Target, riboflavin synthase from Bacteria: MFTGIIEEIGIVQEFNFVNGFGIIRVGCVNVLEGTKIGDSIATNGVCLTVKEISTNSFKAEVMGETLAKSNLGRLKTGDKLNLERALKLSDRLGGHIVSGHIDGVGKIISIKEESNGTWFTISAPKEVLKYIIYKGSIAIDGISLTVAYVDDLVFKVSVIPHTLDNTILPGKKMDSNVNLECDLVGKYIEKLFTGNKSNEEVESSNITMEFLKNSGF
Starting binder, a minibinder: DDDDDDDDEDEEDLLRQLLKVLELIKKHYLEMAEKFIKRQRKSGGGDGDVSEEEIRKFLKNFKQYVKREVKRVLEFAKRRKERRRRRRQ

Folding the sequences together gives this model.
Amino acid sequence: MFTGIIEEIGIVQEFNFVNGFGIIRVGCVNVLEGTKIGDSIATNGVCLTVKEISTNSFKAEVMGETLAKSNLGRLKTGDKLNLERALKLSDRLGGHIVSGHIDGVGKIISIKEESNGTWFTISAPKEVLKYIIYKGSIAIDGISLTVAYVDDLVFKVSVIPHTLDNTILPGKKMDSNVNLECDLVGKYIEKLFTGNKSNEEVESSNITMEFLKNSGF
Amino acid sequence: DDDDDDDDEDEEDLLRQLLKVLELIKKHYLEMAEKFIKRQRKSGGGDGDVSEEEIRKFLKNFKQYVKREVKRVLEFAKRRKERRRRRRQ
């Protein structure tokens, strides 16, 4: 479980393919503090299990399905990575809850710098776009961001300078691939409004008709 | 507005469906929190490494997070209701 608040930019030191899976060594410093073998580190939003820890790196395995369904399959030595440690009980819940499981890969099709932020326009598969909610949250290469626009072909985010400075986004260019994870809320809203109703029963509720009316619904 | 009985019935059905979705979302988040706390107890090497105060503080912050997510769902549903009403007129 992660928050989409990037803690460190790591660097691919080694990336080797063995029997249909990848072995990655990531150069880093900050995310190693308090990290044990078996812990999870989000790497461009992909939950990876730490298999080895060295002074300034960790090793992880990347399963073949993850290689195929994320931008990790194209990594090479020297590439930069967004890193976030798995949430601990003492941590703040910044951003939104990010699982570290990618829903799909998007492509940057426009980058526009403005006085108070940089706009990214990202194309994505229809199966991902249906879960993206205007003013909702999305994780882009593990970065929690707010959706400023969405239609049937693209979505847009406006990224403030602090987030640019602390992530790999400034290094992205036209046609760059980005890992996308949709918010849990978007998946449940899609379920509600498409007629694909769940057979799960709701046994209790802290939310009532009175609460909904008081919220202006 | 208050004279449209058909809109009132449709609106009440939408609210009931919304309540079901919100309970499913809440249930999912609570299951996540339960699994997370269990993992933290294992990683801490026993009960002594994870205090009840830490669990209570986490649950307080997590409940606030879930409230924010519920509010976002309600705002989305409010906008969709307004679009539906306008299309009928």
């Amino acid at each position: 479980m992660f928050t989409g608040i990037i803690e460190e930019i790591g660097i691919v030191q080694e990336f080797n393919f063995v029997n249909g899976f990848g072995i990655i060594r990531v150069g880093c410093v900050n995310v190693l503090e308090g990290t044990k073998i078996g812990d999870s580190i989000a790497t461009n939003g992909v939950c990876l299990t730490v298999k080895e820890i060295s002074t300034n790196s960790f090793k992880a395995e990347v399963m073949g399905e993850t290689l195929a369904k994320s931008n990790l399959g194209r990594l090479k030595t020297g590439d930069k990575l967004n890193l976030e440690r798995a949430l601990k009980l003492s941590d703040r819940l910044g951003g939104h809850i990010v699982s570290g499981h990618i829903d799909g890969v998007g492509k940057i099709i426009s980058i526009k710098e403005e006085s108070n932020g940089t706009w990214f326009t990202i194309s994505a598969p229809k199966e991902v776009l249906k879960y993206i909610i205007y003013k909702g949250s999305i994780a882009i290469d593990g970065i929690s961001l707010t959706v400023a626009y969405v239609d049937d072909l693209v979505f847009k985010v406006s990224v403030i300078p602090h987030t640019l400075d602390n992530t790999i986004l400034p290094g992205k260019k036209m046609d760059s691939n980005v890992n996308l994870e949709c918010d849990l809320v978007g998946k449940y809203i899609e379920k509600l409004f498409t007629g694909n109703k769940s057979n799960e029963e709701v046994e209790s509720s802290n939310i009532t008709m009175e609460f909904l009316k008081n919220s202006g619904f | 507005d208050d004279d449209d009985d058909d809109d009132d019935e449709d609106e009440e059905d939408l609210l009931r469906q919304l309540l079901k979705v919100l309970e499913l979302i809440k249930k999912h988040y609570l299951e996540m929190a339960e699994k997370f706390i269990k993992r933290q107890r294992k990683s801490g090497g026993g009960d002594g490494d994870v205090s009840e105060e830490e669990i209570r503080k986490f649950l307080k912050n997590f409940k606030q997070y879930v409230k924010r997510e519920v509010k976002r769902v309600l705002e989305f549903a409010k906008r969709r209701k307004e679009r539906r009403r306008r299309r009928r007129q």

Riboflavin synthase catalyses the last step in making riboflavin (vitamin B2). The site on it combines an oily helix, running from Leu184 to Thr194, with a second helical stretch around Met209 and Leu212, the loops at Leu87 to Leu89 and Leu93 to Ile97, and the tail residue Phe217. Charged target residues sit among the greasy ones: Asp183, Glu190, Lys88, Lys135 and Lys213.

The binder is two long helices joined by a loop, and both helices lie against the target. In the starting model, the first helix places Val21, Leu24, Ile25 and His28 near the target's Tyr188, and Phe36 near Leu87 to Leu89. The second sets Phe62 and Tyr65 against Leu93 and Ile97, and Val73 and Phe76 against Ile189.

All the structures here, and all the effects on binding, come from a structure prediction model; none has been tested at the bench. Each trial alters the best design so far, called the parent.

## Trial 1: Leu24Asn and Ser43Gln

When Leu24Asn and Ser43Gln are introduced into the parent, predicted binding to the target holds steady. The parent stays as it is.

Both positions are on the first helix. Leu24 rests on the target's Tyr188, and Asn24 still does. Ser43, near the helix end, makes only a marginal approach to the target's Lys36; Gln43 makes a similarly slight one to Asp39. Elsewhere, binder Glu12 gains a salt bridge with Lys213, while Phe62 loses Ile97. One plausible reading is that Asn24 keeps enough contact with Tyr188 to offset its lost greasiness, but the pair is not separated.

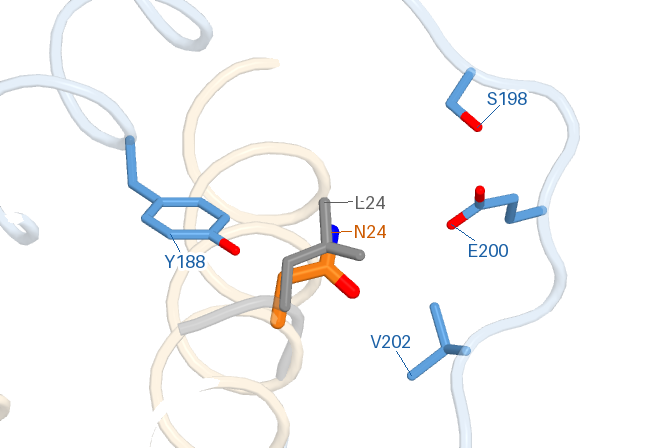
Close-up of Leu24Asn, with the old side chain in gray, the new one in orange and target residues Tyr188, Ser198, Glu200 and Val202 in blue. These views use one predicted model apiece and draw its polar contacts as dashes; the description keeps to bonds found in a majority of the models.

## Trial 2: Glu23Leu and Val70Ala

Bearing the Glu23Leu and Val70Ala substitutions, the binder is predicted to bind the target with unchanged strength. Neither mutation is carried forward.

Glu23, on the first helix, starts at the edge of the interface, just within reach of the target's Val202. Leu23 settles against Val202 and Leu212, a match of greasy with greasy. Val70, on the second helix, has no steady contact with the target, and neither does Ala70. Other contacts shift as well: Val73 loses Val185, and Gln17 trades Leu192 for Phe193. The new contact at position 23 perhaps only balances such losses.

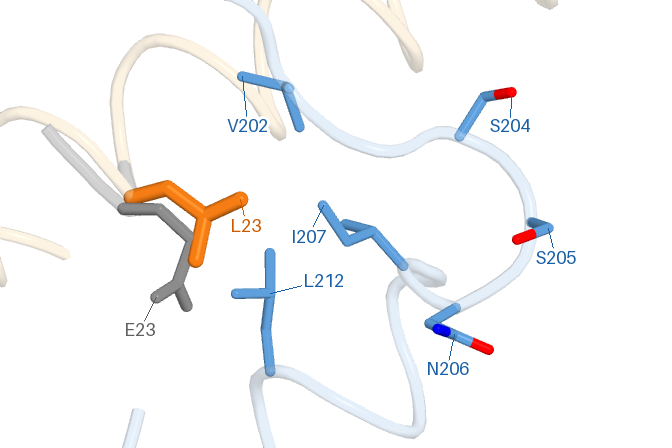
Close-up of Glu23Leu, with target residues Val202, Ser204, Ser205, Asn206, Ile207 and Leu212.

## Trial 3: Lys20Arg and Ser43Gln

Computed result: Lys20Arg together with Ser43Gln in the binder — binding to the target strengthens. Both mutations enter the parent.

Lys20 is on the first helix and has no steady partner on the target. Arg20 comes into light contact with the target's Ser198, Glu200 and Val202. Gln43 replaces a slight approach to Lys36 with one to Gly38 and Asp39. On the second helix, Arg79 no longer sits close to the target's Lys135, a pairing of like charges. Arg20 may help because it is positive and now lies near the negative Glu200, though the contact is light. Ser43Gln is also present in trial 1, without a predicted gain there, but neither mutation is tested alone.

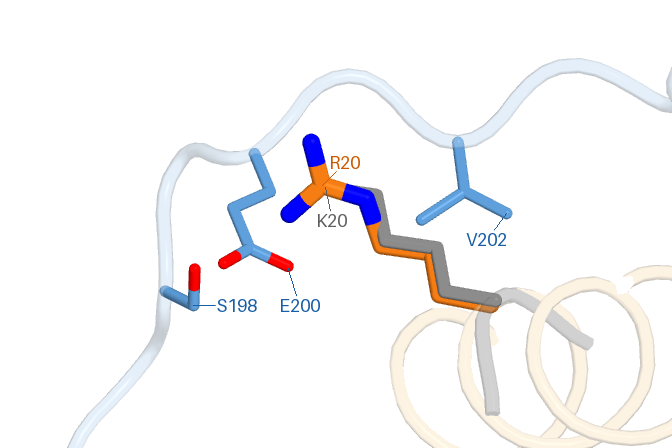
Close-up of Lys20Arg, with target residues Ser198, Glu200 and Val202.

## Trial 4: Tyr65Ile and Arg80Gln

Carrying Tyr65Ile and Arg80Gln, the binder is expected to attach to the target less firmly. The parent is kept.

Both residues are on the second helix. Tyr65 lies over the target's Leu93, His96 and Ile97, and its side chain hydrogen-bonds to the backbone of Ile97. Ile65 keeps Leu93 and Ile97 but loses His96 and the hydrogen bond, since its side chain has no polar group. Arg80 lies along the target's Phe193, whereas Gln80 finds no steady contact. Both changes remove something, so the predicted loss cannot be assigned to either.

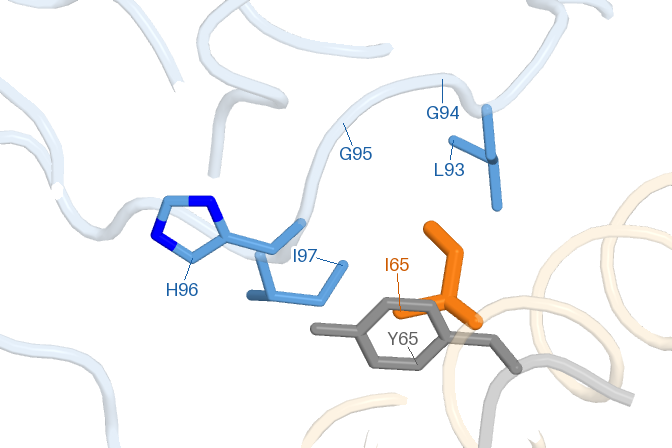
Close-up of Tyr65Ile, with target residues Leu93, Gly94, Gly95, His96 and Ile97.

## Trial 5: Val21Ala and Tyr29Thr

When Val21Ala and Tyr29Thr are introduced into the parent, predicted binding to the target declines sharply. The parent is unchanged.

Both positions face the target from the first helix. Val21 sits against Tyr188 and Leu192, and Tyr29 against Ile97 and Leu184. With Ala21 and Thr29, the model no longer places the binder reliably, so there are no new contacts to describe. Both replacements are smaller, and the likely cause is lost greasy surface in the middle of the helix. How much each contributes is unknown.

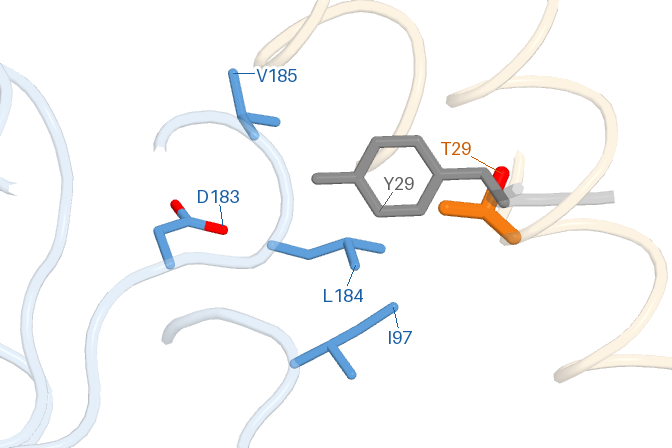
Close-up of Tyr29Thr, with target residues Ile97, Asp183, Leu184 and Val185.

## Trial 6: Val73Phe

Bearing the Val73Phe substitution, the binder is predicted to bind the target more strongly. Phe73 joins the parent.

Position 73 is on the second helix, facing the target's long oily helix. Val73 touches only Ile189 there. Phe73 reaches Val185, Tyr188 and Ile189 together. Around it, Leu14 gains Phe193, Leu24 gains Lys191 and Asp13 meets Lys197. This mutation is made alone, so the predicted gain belongs to it. The larger aromatic ring probably helps by covering more of this greasy surface.

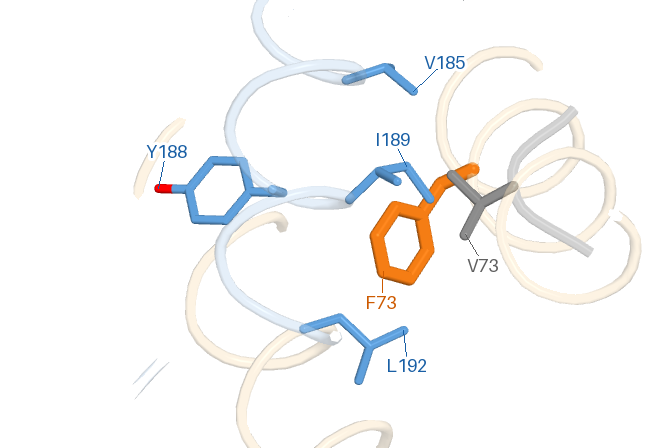
Close-up of Val73Phe, with target residues Val185, Tyr188, Ile189 and Leu192.

## Trial 7: Gln40Phe

Computed result: Gln40Phe in the binder — binding to the target stays as it is. The parent keeps Gln40.

Gln40 is towards the end of the first helix and lies against the target's Leu89. Phe40 lies against the same leucine and adds no other target residue. Far away, Glu12 gains a salt bridge with Lys213. Although Phe is greasier and larger, it finds no new partner here, which may be why the prediction does not move.

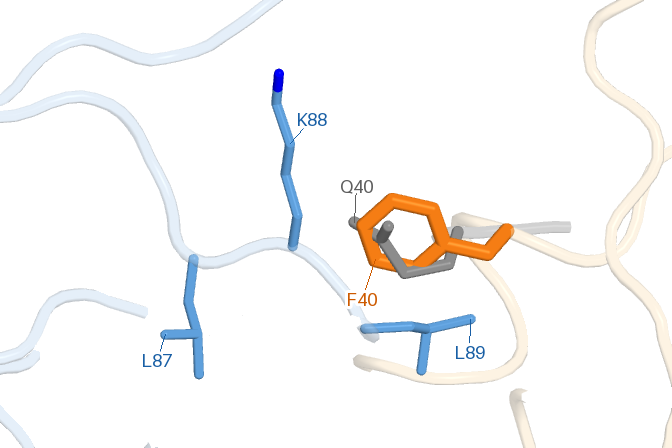
Close-up of Gln40Phe, with target residues Leu87, Lys88 and Leu89.

## Trial 8: Ala77Val and Arg84Gln

Carrying Ala77Val and Arg84Gln, the binder is expected to attach to the target less firmly. Neither mutation is kept.

Both sit late in the second helix. Ala77 only grazes the target's Ile189, Leu192 and Phe193, while Val77 makes fuller contact with Leu192 and Phe193. Arg84 rests on Phe193, and so does Gln84. Nearby, Lys81 loses its own contact with Phe193, while Leu24 gains Val202. The contacts alone do not account for the predicted loss: position 77 touches more than before, yet the design fares worse.

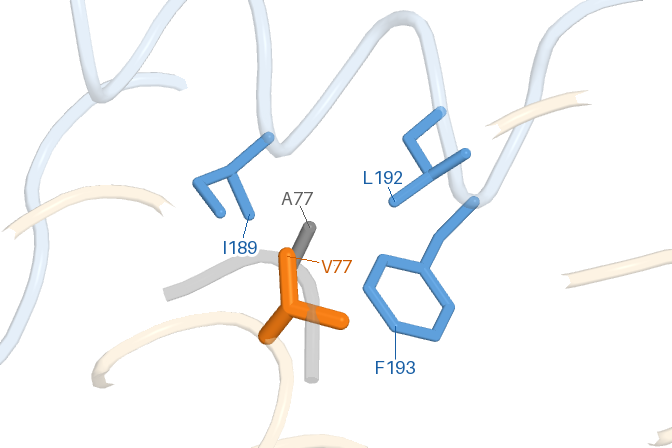
Close-up of Ala77Val, with target residues Ile189, Leu192 and Phe193.

## Trial 9: Leu15Ala and Leu18Ala

When Leu15Ala and Leu18Ala are introduced into the parent, predicted binding to the target holds steady. The parent retains both leucines.

These first-helix residues face the target's Leu192 and its tail. Leu15 sits on Phe217; Ala15 sits on Phe217 and Met209. Leu18 sits on Leu192; Ala18 keeps that contact and adds Phe217. The side chains shrink but stay in touch with greasy neighbours, which may explain why the pair is tolerated.

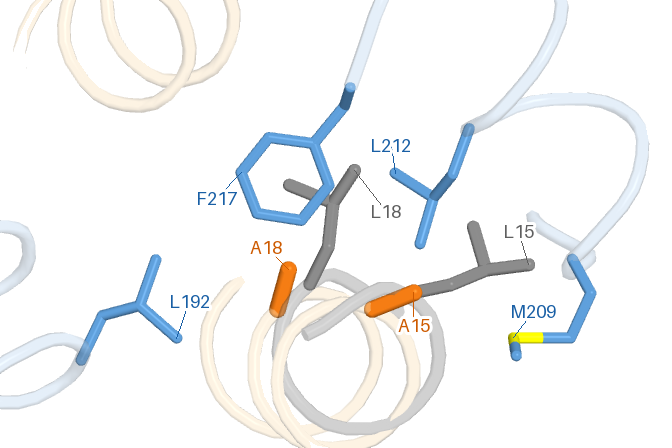
Close-up of Leu18Ala and Leu15Ala, with target residues Leu192, Met209, Leu212 and Phe217.

## Trial 10: Glu23Asp and Phe62Tyr

Bearing the Glu23Asp and Phe62Tyr substitutions, the binder is predicted to bind the target far less strongly. The parent stands.

In the current parent, the side chain of Glu23, on the first helix, hydrogen-bonds to the backbone of the target's Ser205. Phe62, on the second helix, lies against Ile97. With Asp23 and Tyr62, no trustworthy placement emerges, so the new contacts are unknown. Asp is shorter than Glu, and Tyr brings a polar hydroxyl to a greasy spot; either could hurt. Leu23 is tolerated in trial 2, alongside another change and in an earlier parent, so a negative charge at position 23 does not look essential.

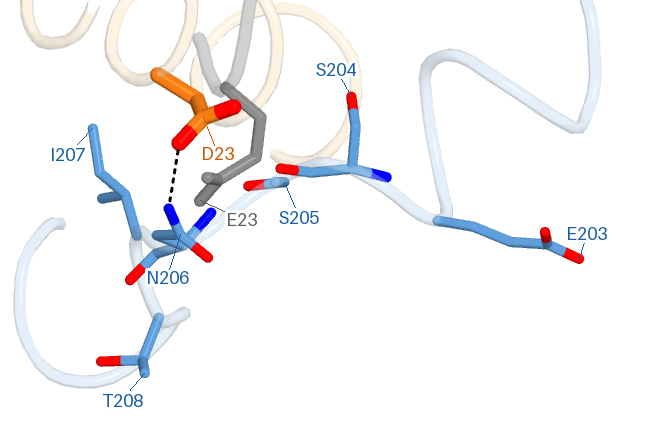
Close-up of Glu23Asp, with target residues Glu203, Ser204, Ser205, Asn206, Ile207 and Thr208.

## Trial 11: Leu14Ile and Ile55Met

Computed result: Leu14Ile together with Ile55Met in the binder — binding to the target weakens. The parent is unchanged.

Leu14, near the start of the first helix, sits against the target's Leu192 and Phe193. Ile14 has no steady contact with either, although it is just as greasy and the same size. Ile55, at the start of the second helix, only brushes Leu89, and Met55 loses even that. Asp13 also parts from Lys197. The lost greasy contact at position 14 is the likeliest reason, but the two mutations come together.

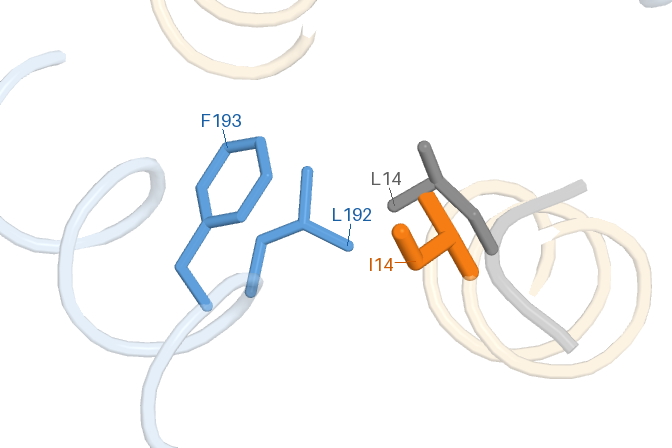
Close-up of Leu14Ile, with target residues Leu192 and Phe193.

## Trial 12: Lys26Val and Glu54Gly

Carrying Lys26Val and Glu54Gly, the binder is expected to attach to the target with equal firmness. Neither mutation is adopted.

Lys26, on the first helix, barely reaches the target's Ser205, while Val26 lies against Phe211. Glu54, at the start of the second helix, has a faint contact with Leu89 that Gly54 retains. Leu30 also gains Phe211, but Leu15 loses Phe217 and Leu19 loses Leu212. Greasy contact seems to move around rather than grow, in keeping with a flat prediction.

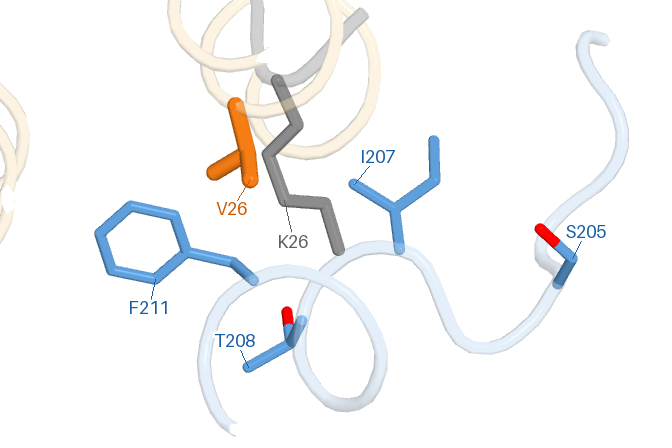
Close-up of Lys26Val, with target residues Ser205, Ile207, Thr208 and Phe211.

## Trial 13: Arg72Gln and Arg80Phe

When Arg72Gln and Arg80Phe are introduced into the parent, predicted binding to the target declines sharply. Both arginines stay.

These are second-helix positions. Arg72 lies lightly against Lys135, Gly136 and Ser137 in this parent, and Gln72 rests on Gly136. Arg80 does two jobs, forming a salt bridge with the target's Glu190 and covering Phe193. Phe80 keeps Phe193 but, being uncharged, cannot keep the salt bridge. Leu14 also loses Leu192 and Phe193. The missing charge pair is a reasonable suspect, though the mutations are not separated.

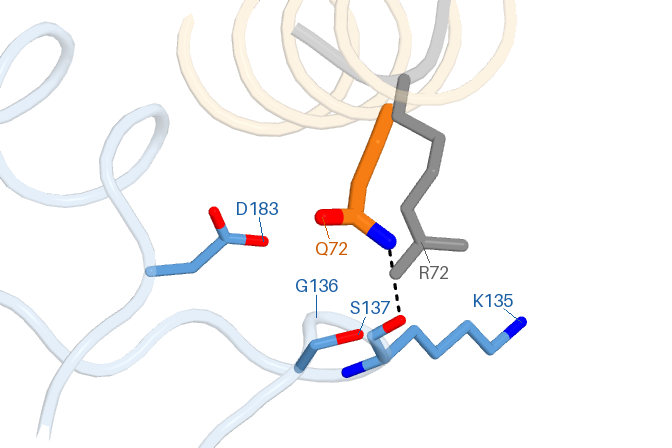
Close-up of Arg72Gln, with target residues Lys135, Gly136, Ser137 and Asp183.

## Trial 14: Leu24Phe and Phe73Trp

Bearing the Leu24Phe and Phe73Trp substitutions, the binder is predicted to bind the target far less strongly. The parent is kept.

Leu24, on the first helix, touches Tyr188 and Lys191. Phe73, on the second, touches Val185, Tyr188 and Ile189. Both therefore share the target's Tyr188, and both replacements are bulkier. The model gives no dependable placement for the result. Crowding around Tyr188 is a plausible cause, but which mutation matters more remains open.

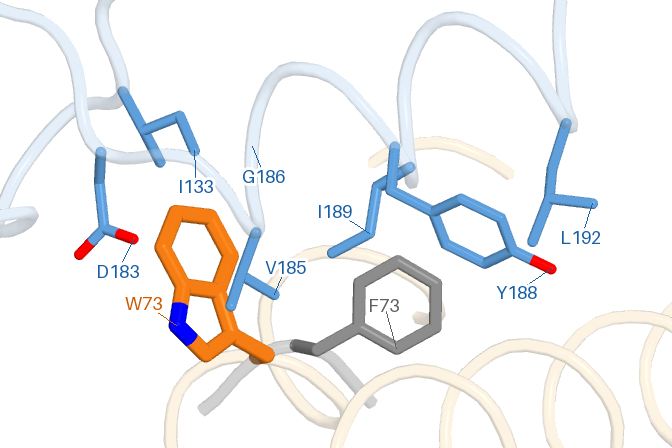
Close-up of Phe73Trp, with target residues Ile133, Asp183, Val185, Gly186, Tyr188, Ile189 and Leu192.

## Trial 15: Ile25Leu and Gln40Glu

Computed result: Ile25Leu together with Gln40Glu in the binder — binding to the target strengthens. Both mutations enter the parent.

Both are on the first helix. Ile25 sits on the target's Tyr188; Leu25 covers Tyr188 and Leu184. Gln40 touches Leu89, while Glu40 touches Leu89 and Lys88, and its side chain hydrogen-bonds to the backbone of Leu89. A negative Glu beside the positive Lys88 is a sensible match, and Leu25 adds greasy contact. The predicted gain belongs to the pair.

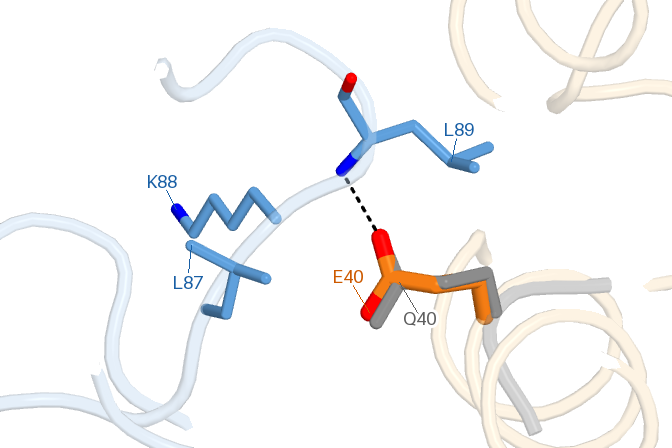
Close-up of Gln40Glu, with target residues Leu87, Lys88 and Leu89.

## The final design

The best design is the parent after trial 15. It carries Lys20Arg, Ser43Gln, Val73Phe, Ile25Leu and Gln40Glu, and is predicted to bind far better than the start.

Final binder: DDDDDDDDEDEEDLLRQLLRVLELLKKHYLEMAEKFIKRERKQGGGDGDVSEEEIRKFLKNFKQYVKREVKRFLEFAKRRKERRRRRRQ

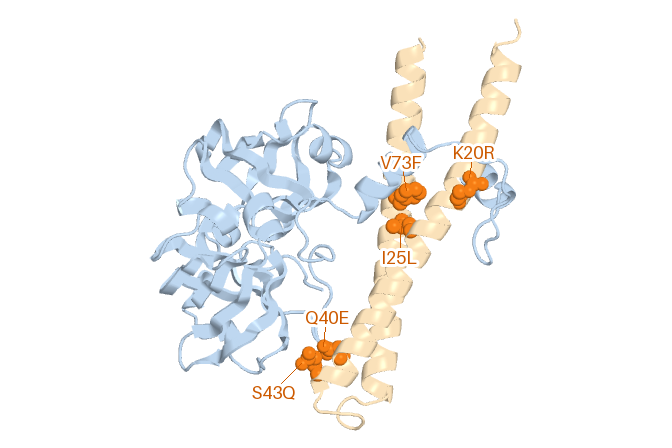
The whole final complex, with the target in pale blue, the binder in pale orange and the side chains that differ from the start as orange spheres.

## What this target wants from a binder

The predictions favor a binder that covers the target's oily helix with well-sized greasy side chains. Phe73 has the clearest support, because Val73Phe is tried alone; Trp there fails badly, but only alongside Leu24Phe. Leu14, Val21, Leu25 and Tyr29 line the same region, and shrinking Val21 and Tyr29 together is predicted to be very costly. Size is not needed everywhere: Leu15 and Leu18 tolerate Ala as a pair.

At the Leu93 to Ile97 loop, the predictions favor Phe62 and Tyr65, with the hydrogen bond from Tyr65 a likely asset. Replacements at both positions do worse, though always with a second mutation present.

Charge appears to matter at the rim. Arg80 pairs with Glu190 while covering Phe193, and both trials that remove it do worse, again in company. In the final model Arg72 pairs with Asp183, Arg20 lies against Ser198 and Val202, and Glu40 sits beside Lys88. At position 40, Phe gains nothing over Gln.

What to avoid, on these predictions, is trimming the central greasy residues, adding bulk around Tyr188 without checking the fit, and trading away arginines that face acidic target residues. More contact is not always better either, as the trial with Ala77Val shows.